# Mutating a nanobody against a Streptomyces Rieske domain protein

The target is a Rieske domain-containing protein from Streptomyces, possibly one domain of a longer chain. The binder is a 122-residue nanobody (VHH).

Target sequence: MTHPVDSAVAPSAQVPSVTLKLDDIPERTPHPVTIGRRALLLFRYGDWVYATAARCTHQGVELADGELSGSLLRCPWHGVKFDIRTGARVNQPNCRDLRTFRTEVEDDQVTVYDQAISAPKGATS

Starting design: QVQLQESGGGSVQAGGSLTLSCAASGYTPGLDFSGWFRQAPGKENEGVAAINDILGRTTYADSVKGRFTISRDNAKDTVYLRMNSLKPEDTAIYYCASADLPPDKPEGYKYWGQGTQVTVSS

Folding the sequences together gives this model.
């Protein structure tokens, strides 16, 4: 029932992941996590959790302190905005989109995978 | 203006199947979260199923798990609810709804259809 954009049947038994309690993730607030050396941010909306890379694609600035308004996360340094659902950059044409990552929620646990789901769709078609 | 229109309702005997459709028309940017709700006479509106295209995930009310399946076509203009093993208690008006982010309450859905009746007889 998952729908990964870059692989429908990925053999992901070896995909790195981290599992945490859903209740440890504050609502609608960037929440840092790591998988190995990969830094990610989680964004909780009830029982649904979005995950993005933790660093702005403009100049690598940490996004954890960014301002979240609806689905838009604003980088604290240069004001680049990203839609945390898709990674799409909305106001800076010279940046790449932010990577987003697969999550699963079961019972009161969230598993976040080191598996990108928002390859920039070339974005520009 | 976004408009949602349900279809596929009707009468069926217990144990039967129906598939509901929810067609979206108009401009629909960023409405990646859709759900089905139902309301039986004298009861509150109940969430039945939801689909989040971004996360590639679906959820179901406990009362319909294993019997109902929510899906979306490749164009993402139509959401379906396939209902198998129908019971008399599934009798209700079924509504589809859409939002940009998963709402914590039904009031957070931005658009609603007009509803389609499903009647399941013994």

Nothing here has been made or measured: all structures and binding outcomes are computed. Residues are numbered sequentially along each chain, without an antibody numbering scheme.

The starting design sits over the target's strand residues Y45, W48 and Y50, and its loop residue R85. From CDR1, F33 rests on W48, D32 forms a salt bridge with R85, and the G30 backbone hydrogen-bonds to that same arginine. CDR2 lines up N52, I54, L55, R57 and T59 along the strand surface. From CDR3, L101 and P102 lie against Y45 and Y50, while the D100 backbone makes another hydrogen bond to R85.

## 1. L55Y

Following L55Y, the complex is predicted to be far less stable than with the starting design. In CDR2, L55 lies against the target's W48, V49 and Y50. Tyrosine replaces its compact aliphatic group with a long, flat ring, and the mutant finds no reliable pose. The site may depend on leucine's particular shape.

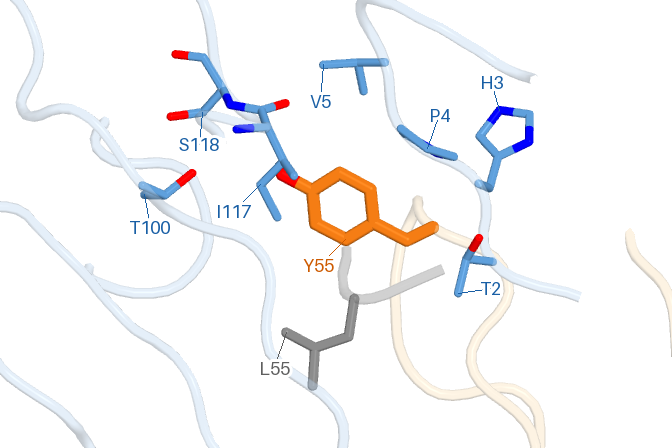
L55Y laid onto the earlier pose near target V5, T100 and I117, with the old side chain gray, the new one orange and target residues blue. In every panel, a dashed line is a polar contact in that particular model; the description keeps to bonds found in a majority of the models.

## 2. I54L

If I54L were made, binding would probably be severely compromised. I54, also in CDR2, contacts the target's Y50 and R85. Leucine has the same size and similar hydrophobicity but branches one carbon farther from the backbone. The mutant cannot be placed with confidence, which suggests that the exact fit matters, though the contacts do not show why.

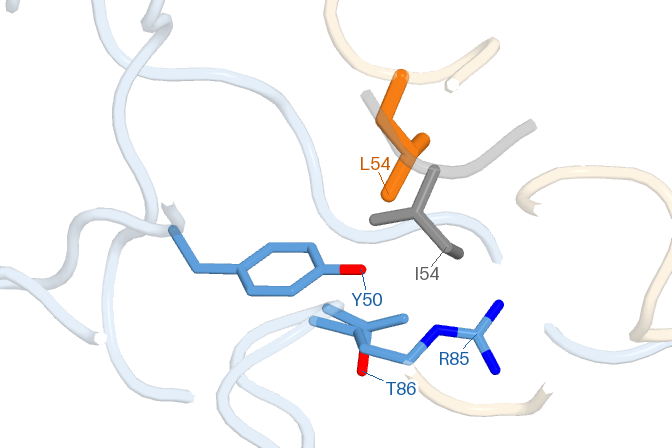
I54L with target Y50, R85 and T86.

## 3. T59Y

The model output for T59Y is greatly impaired binding. T59 sits at the end of CDR2 and touches only the target's W48. Tyrosine could in principle stack with that indole, but no convincing complex emerges. A broad, rigid ring may be hard to accommodate here.

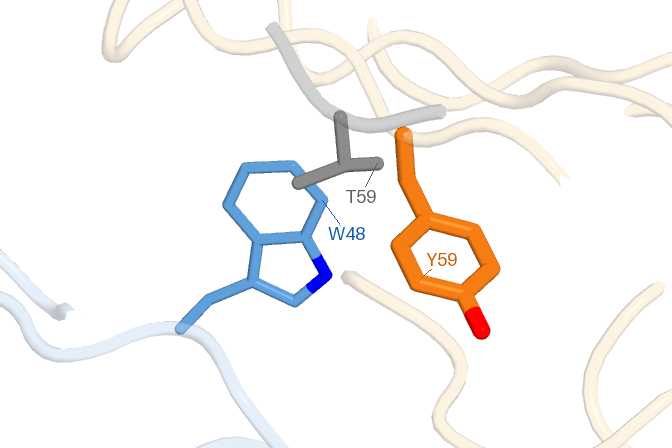
T59Y with target W48.

## 4. L55D

Should L55D be made, recognition of the target is expected to deteriorate sharply. Aspartate is shorter than leucine and brings a negative charge to the spot that covers target W48, V49 and Y50. The mutant's position is left uncertain. Shedding water from a carboxylate beside these uncharged residues is probably costly, on top of the lost leucine fit.

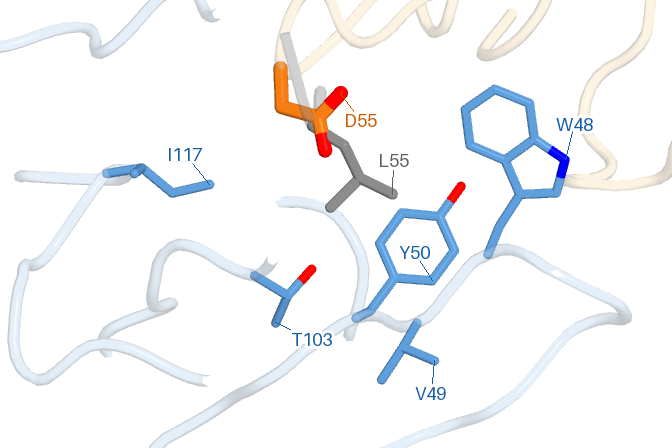
L55D laid onto the earlier pose, with target W48, V49 and Y50.

## 5. L101Y

L101Y, placed in the best design so far, strongly worsens predicted binding. L101 in CDR3 reaches across the target's Y45, Y50, G70, S71 and R85, linking the aromatic strands to the neighboring loops. With tyrosine there is no dependable binding arrangement. Such an enclosed position plausibly cannot take a planar ring.

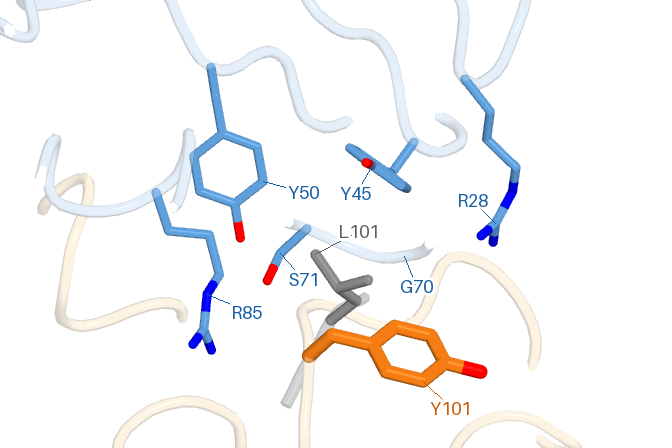
L101Y laid onto the earlier pose, with target Y45, Y50, G70, S71 and R85.

## 6. L55M

In the L55M mutant, the modelled interaction is much weaker. Methionine keeps the hydrophobic character and roughly the volume of leucine, yet yields no trustworthy pose. Its unbranched, flexible chain may not reproduce the fit of leucine's forked tip on target W48, V49 and Y50. Hydrophobicity alone appears insufficient.

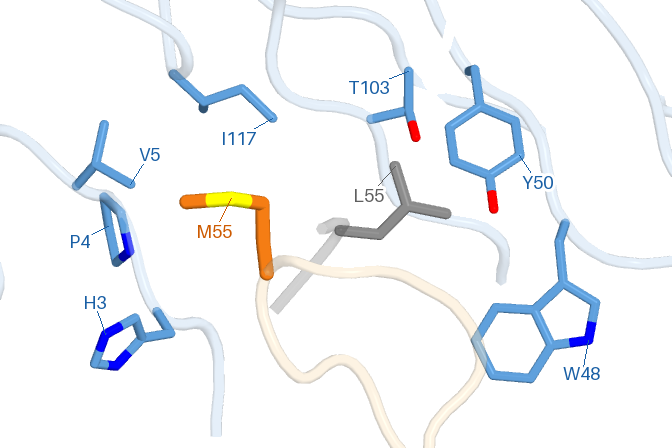
L55M laid onto the earlier pose, with target W48, Y50, T103 and I117.

## 7. L55I

Following L55I, the computed complex is much less stable. Isoleucine simply moves the branch closer to the backbone, but even this leaves the nanobody without a well-defined placement. Together with tyrosine, aspartate and methionine, it suggests that the target's W48–Y50 stretch, or CDR2 itself, needs leucine's geometry.

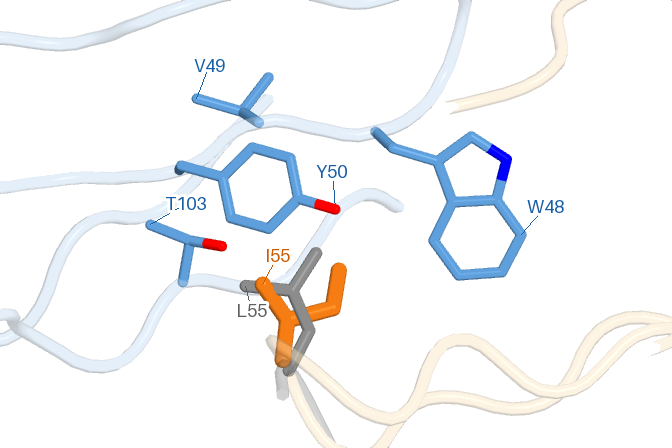
L55I laid onto the earlier pose, with target W48, V49, Y50 and T103.

## 8. G30D

If G30D were made, binding would probably suffer badly. G30 in CDR1 hydrogen-bonds to the target's R85 through its backbone. An acidic side chain near an arginine looks attractive, but the mutant does not settle into a credible pose. Glycine may permit a backbone conformation, or a close approach, that aspartate cannot.

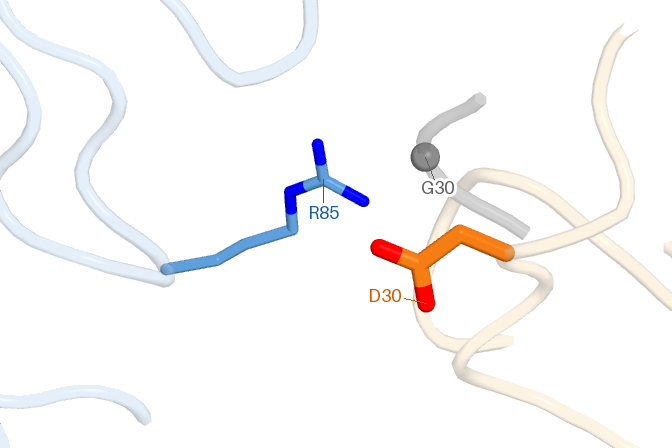
G30D laid onto the earlier pose, with target R85.

## 9. L101H

The model output for L101H is severely impaired binding. Histidine puts a polar ring where leucine nestles among target Y45, Y50, G70, S71 and R85, and the binding mode becomes uncertain. Since it is smaller than tyrosine and also fares badly, the site seems to prefer a nonpolar, aliphatic shape.

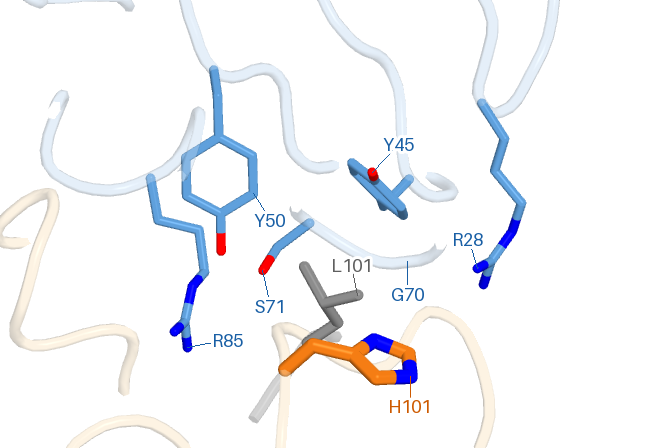
L101H laid onto the earlier pose, with target Y45, Y50, G70, S71 and R85.

## 10. T59M

Should T59M be made, recognition of the target is expected to improve. Where threonine reaches only the target's W48, methionine also contacts D47 and V105. A slender, flexible chain can probably follow this surface in a way that tyrosine's ring cannot.

Nearby, binder R57 leaves W48 and gains contact with target E104. Binder D104 also comes close to target E27, a potentially repulsive pairing that does not cancel the predicted gain. T59M is carried forward in the best design so far.

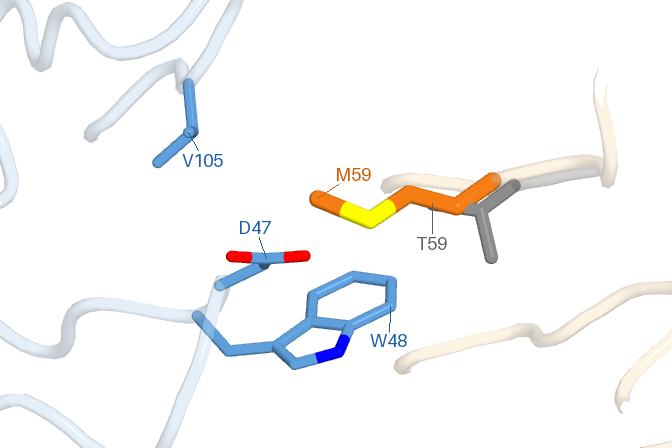
T59M with target D47, W48 and V105.

## 11. L55Y alongside M59

L55Y, placed in the design that now carries M59, again shifts predicted binding far in the unfavorable direction. Leucine still covers target W48, V49 and Y50, and the tyrosine mutant again lacks a reliable pose. The extra packing at position 59 does not seem to relax the shape requirement at 55.

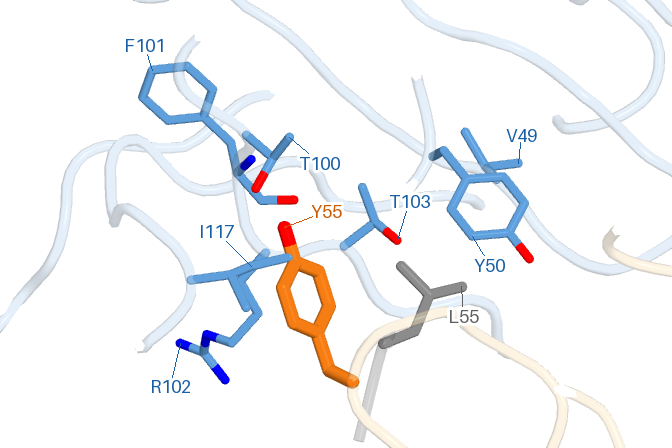
L55Y laid onto the earlier pose, with target V49, Y50, T103 and I117.

## 12. P102G

In the P102G mutant, the modelled interaction is greatly weakened. The ring of P102 in CDR3 rests against the target's Y45, W48 and Y50. Glycine removes that ring and frees the backbone, and no clear docking position results. Proline probably serves both as a packing surface and as a brace for the loop.

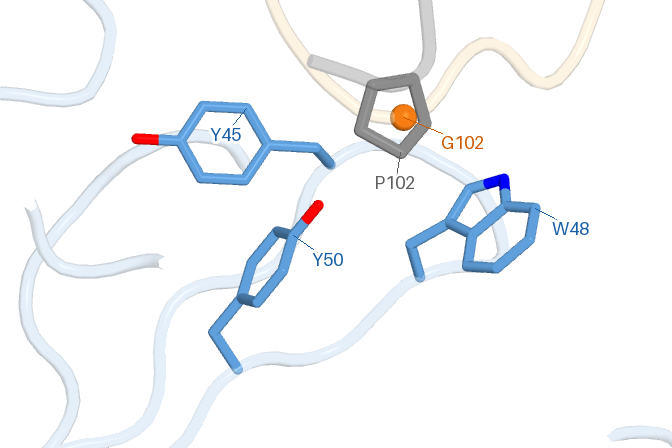
P102G with target Y45, W48 and Y50.

## 13. I54Q

Following I54Q, the complex is predicted to be less stable. Glutamine keeps isoleucine's contact with target R85 but loses Y50, reaching P120 instead. Binder P29 also picks up a contact with target A123. These additions near the target's C-terminus apparently do not make up for leaving Y50. The contacts do not explain why glutamine retains a pose when the more similar leucine does not.

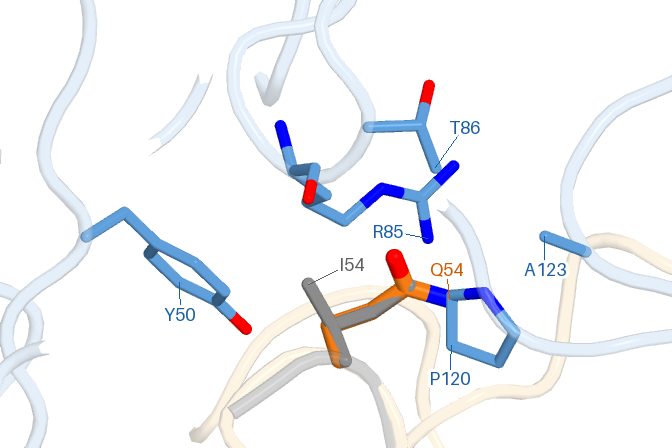
I54Q with target Y50, R85, T86, P120 and A123.

## 14. D32T

If D32T were made, binding would probably be improved. In CDR1, aspartate's salt bridge to target R85 gives way to a threonine hydrogen bond, and the new residue also packs against target A123. The binder's G30 gains a backbone-to-backbone hydrogen bond with target G122. Threonine's hydroxyl and methyl groups may let it serve both the arginine and the C-terminal tail, outweighing the lost charge pair. D32T joins T59M in the best design so far.

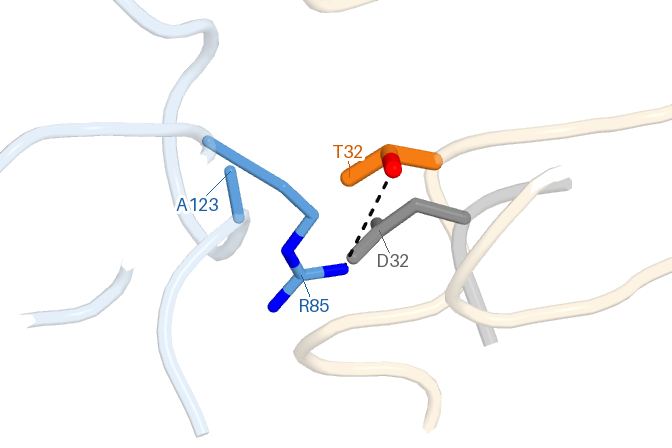
D32T with target R85 and A123.

## 15. P29R

The model output for P29R is improved binding. P29 in CDR1 only grazes the target's G122 and T124, whereas arginine packs against S125, the last residue of the chain. Its longer reach may help, as may releasing proline's constraint on the loop. No new salt bridge appears, so the contacts give little support to a charge explanation. P29R is kept along with D32T and T59M.

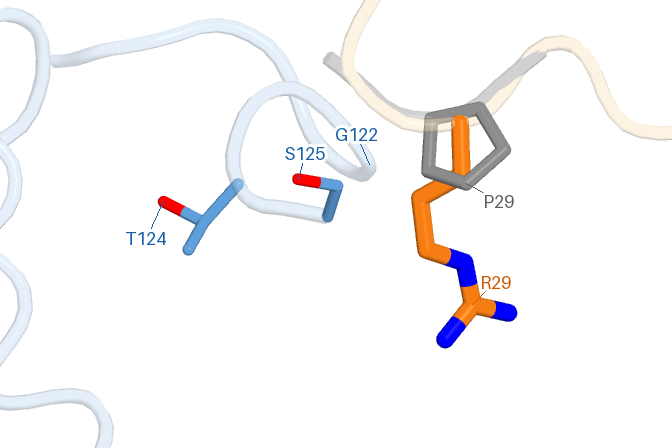
P29R with target G122, T124 and S125.

## 16. P102W

Should P102W be made, recognition is expected to deteriorate greatly. In the best design so far, P102 lies on target Y45, W48 and Y50 and also makes a backbone hydrogen bond to target R28. Tryptophan offers much more surface, but its complex cannot be modelled with confidence. As both glycine and tryptophan fare badly, proline's compact ring and fixed backbone are the likely requirements.

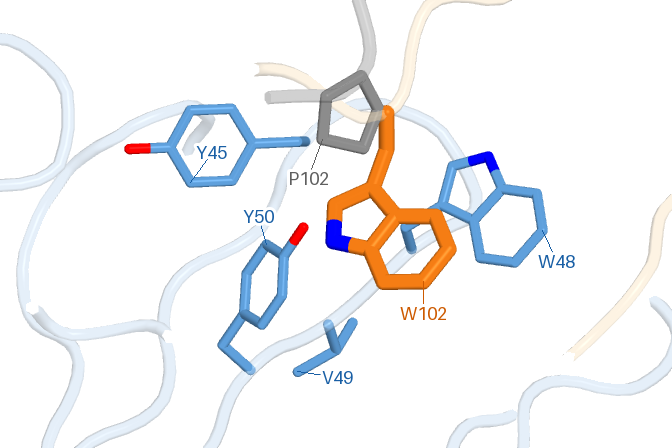
P102W laid onto the earlier pose, with target Y45, W48, V49 and Y50.

## 17. N52H

N52H, placed in the best design so far, sharply worsens predicted binding. N52 in CDR2 leans on target W48 and hydrogen-bonds to Y50. Histidine can form hydrogen bonds too, but the mutant has no convincing pose. Its larger ring may be unable to keep the bond to Y50 while fitting beside W48.

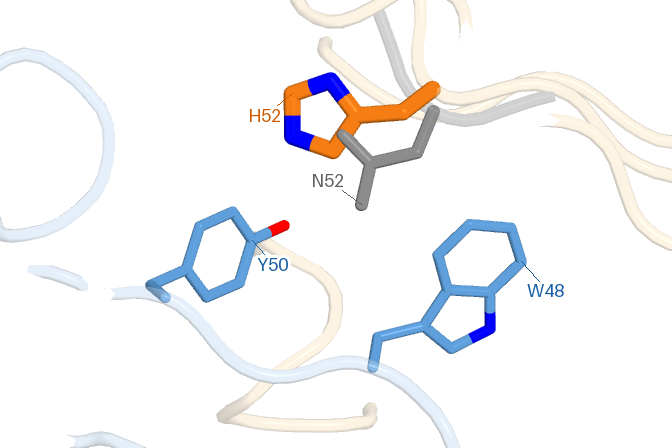
N52H laid onto the earlier pose, with target W48 and Y50.

## 18. T32N

In the T32N mutant, the modelled interaction is weakened. Asparagine preserves threonine's contact with target A123 but loses the hydrogen bond to R85. This suggests that touching the tail is not enough, and that position 32 also needs a polar group aimed at the arginine. T32 stays.

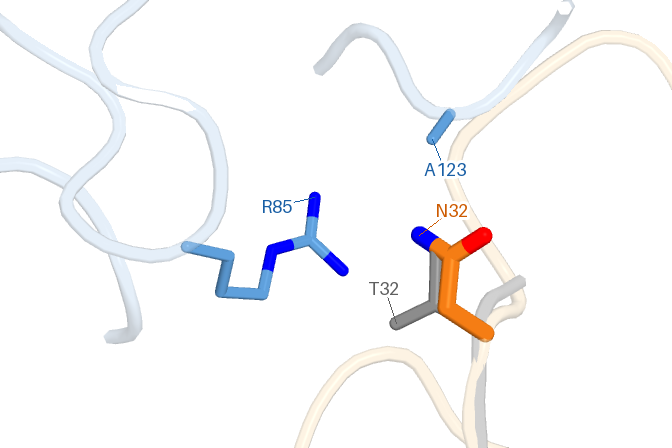
T32N with target R85 and A123.

## The final design

The best design overall carries P29R, D32T and T59M. It is predicted to bind far better than the starting design, and its interface is modelled with confidence.

Final sequence: QVQLQESGGGSVQAGGSLTLSCAASGYTRGLTFSGWFRQAPGKENEGVAAINDILGRTMYADSVKGRFTISRDNAKDTVYLRMNSLKPEDTAIYYCASADLPPDKPEGYKYWGQGTQVTVSS

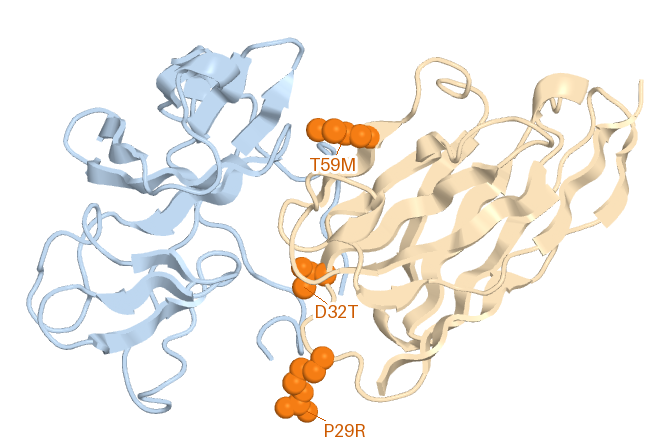
The whole final complex, with the target pale blue, the binder pale orange and the side chains that differ from the start as orange spheres.

## What this target wants from a binder

The predictions favor a closely fitted cover over the target's Y45, W48 and Y50. On the binder, that means isoleucine at 54, leucine at 55 and 101, proline at 102, and the small amide of N52 hydrogen-bonding to Y50. F33 also rests on W48, though it is not varied here.

Target R85 is the polar anchor, held by the binder's G30 and D100 backbones and by T32. The predictions favor keeping glycine at 30, and prefer threonine at 32 to either aspartate or asparagine.

The predicted gains come at the edges. Flexible, nonpolar M59 lies on target D47 and W48, while R29, G30 and T32 engage the target's G122–S125 tail. Chain ends are often mobile, so those tail contacts deserve some caution. The final model also has salt bridges from binder R57 to target E104 and from binder D104 to target R28, although D104 remains near the like-charged target E27.

The predictions disfavor new aromatic rings at 52, 55, 59, 101 and 102, aspartate at 30 or 55, glutamine at 54 and glycine at 102. At 54 and 55, even conservative hydrophobic swaps carry a large predicted cost.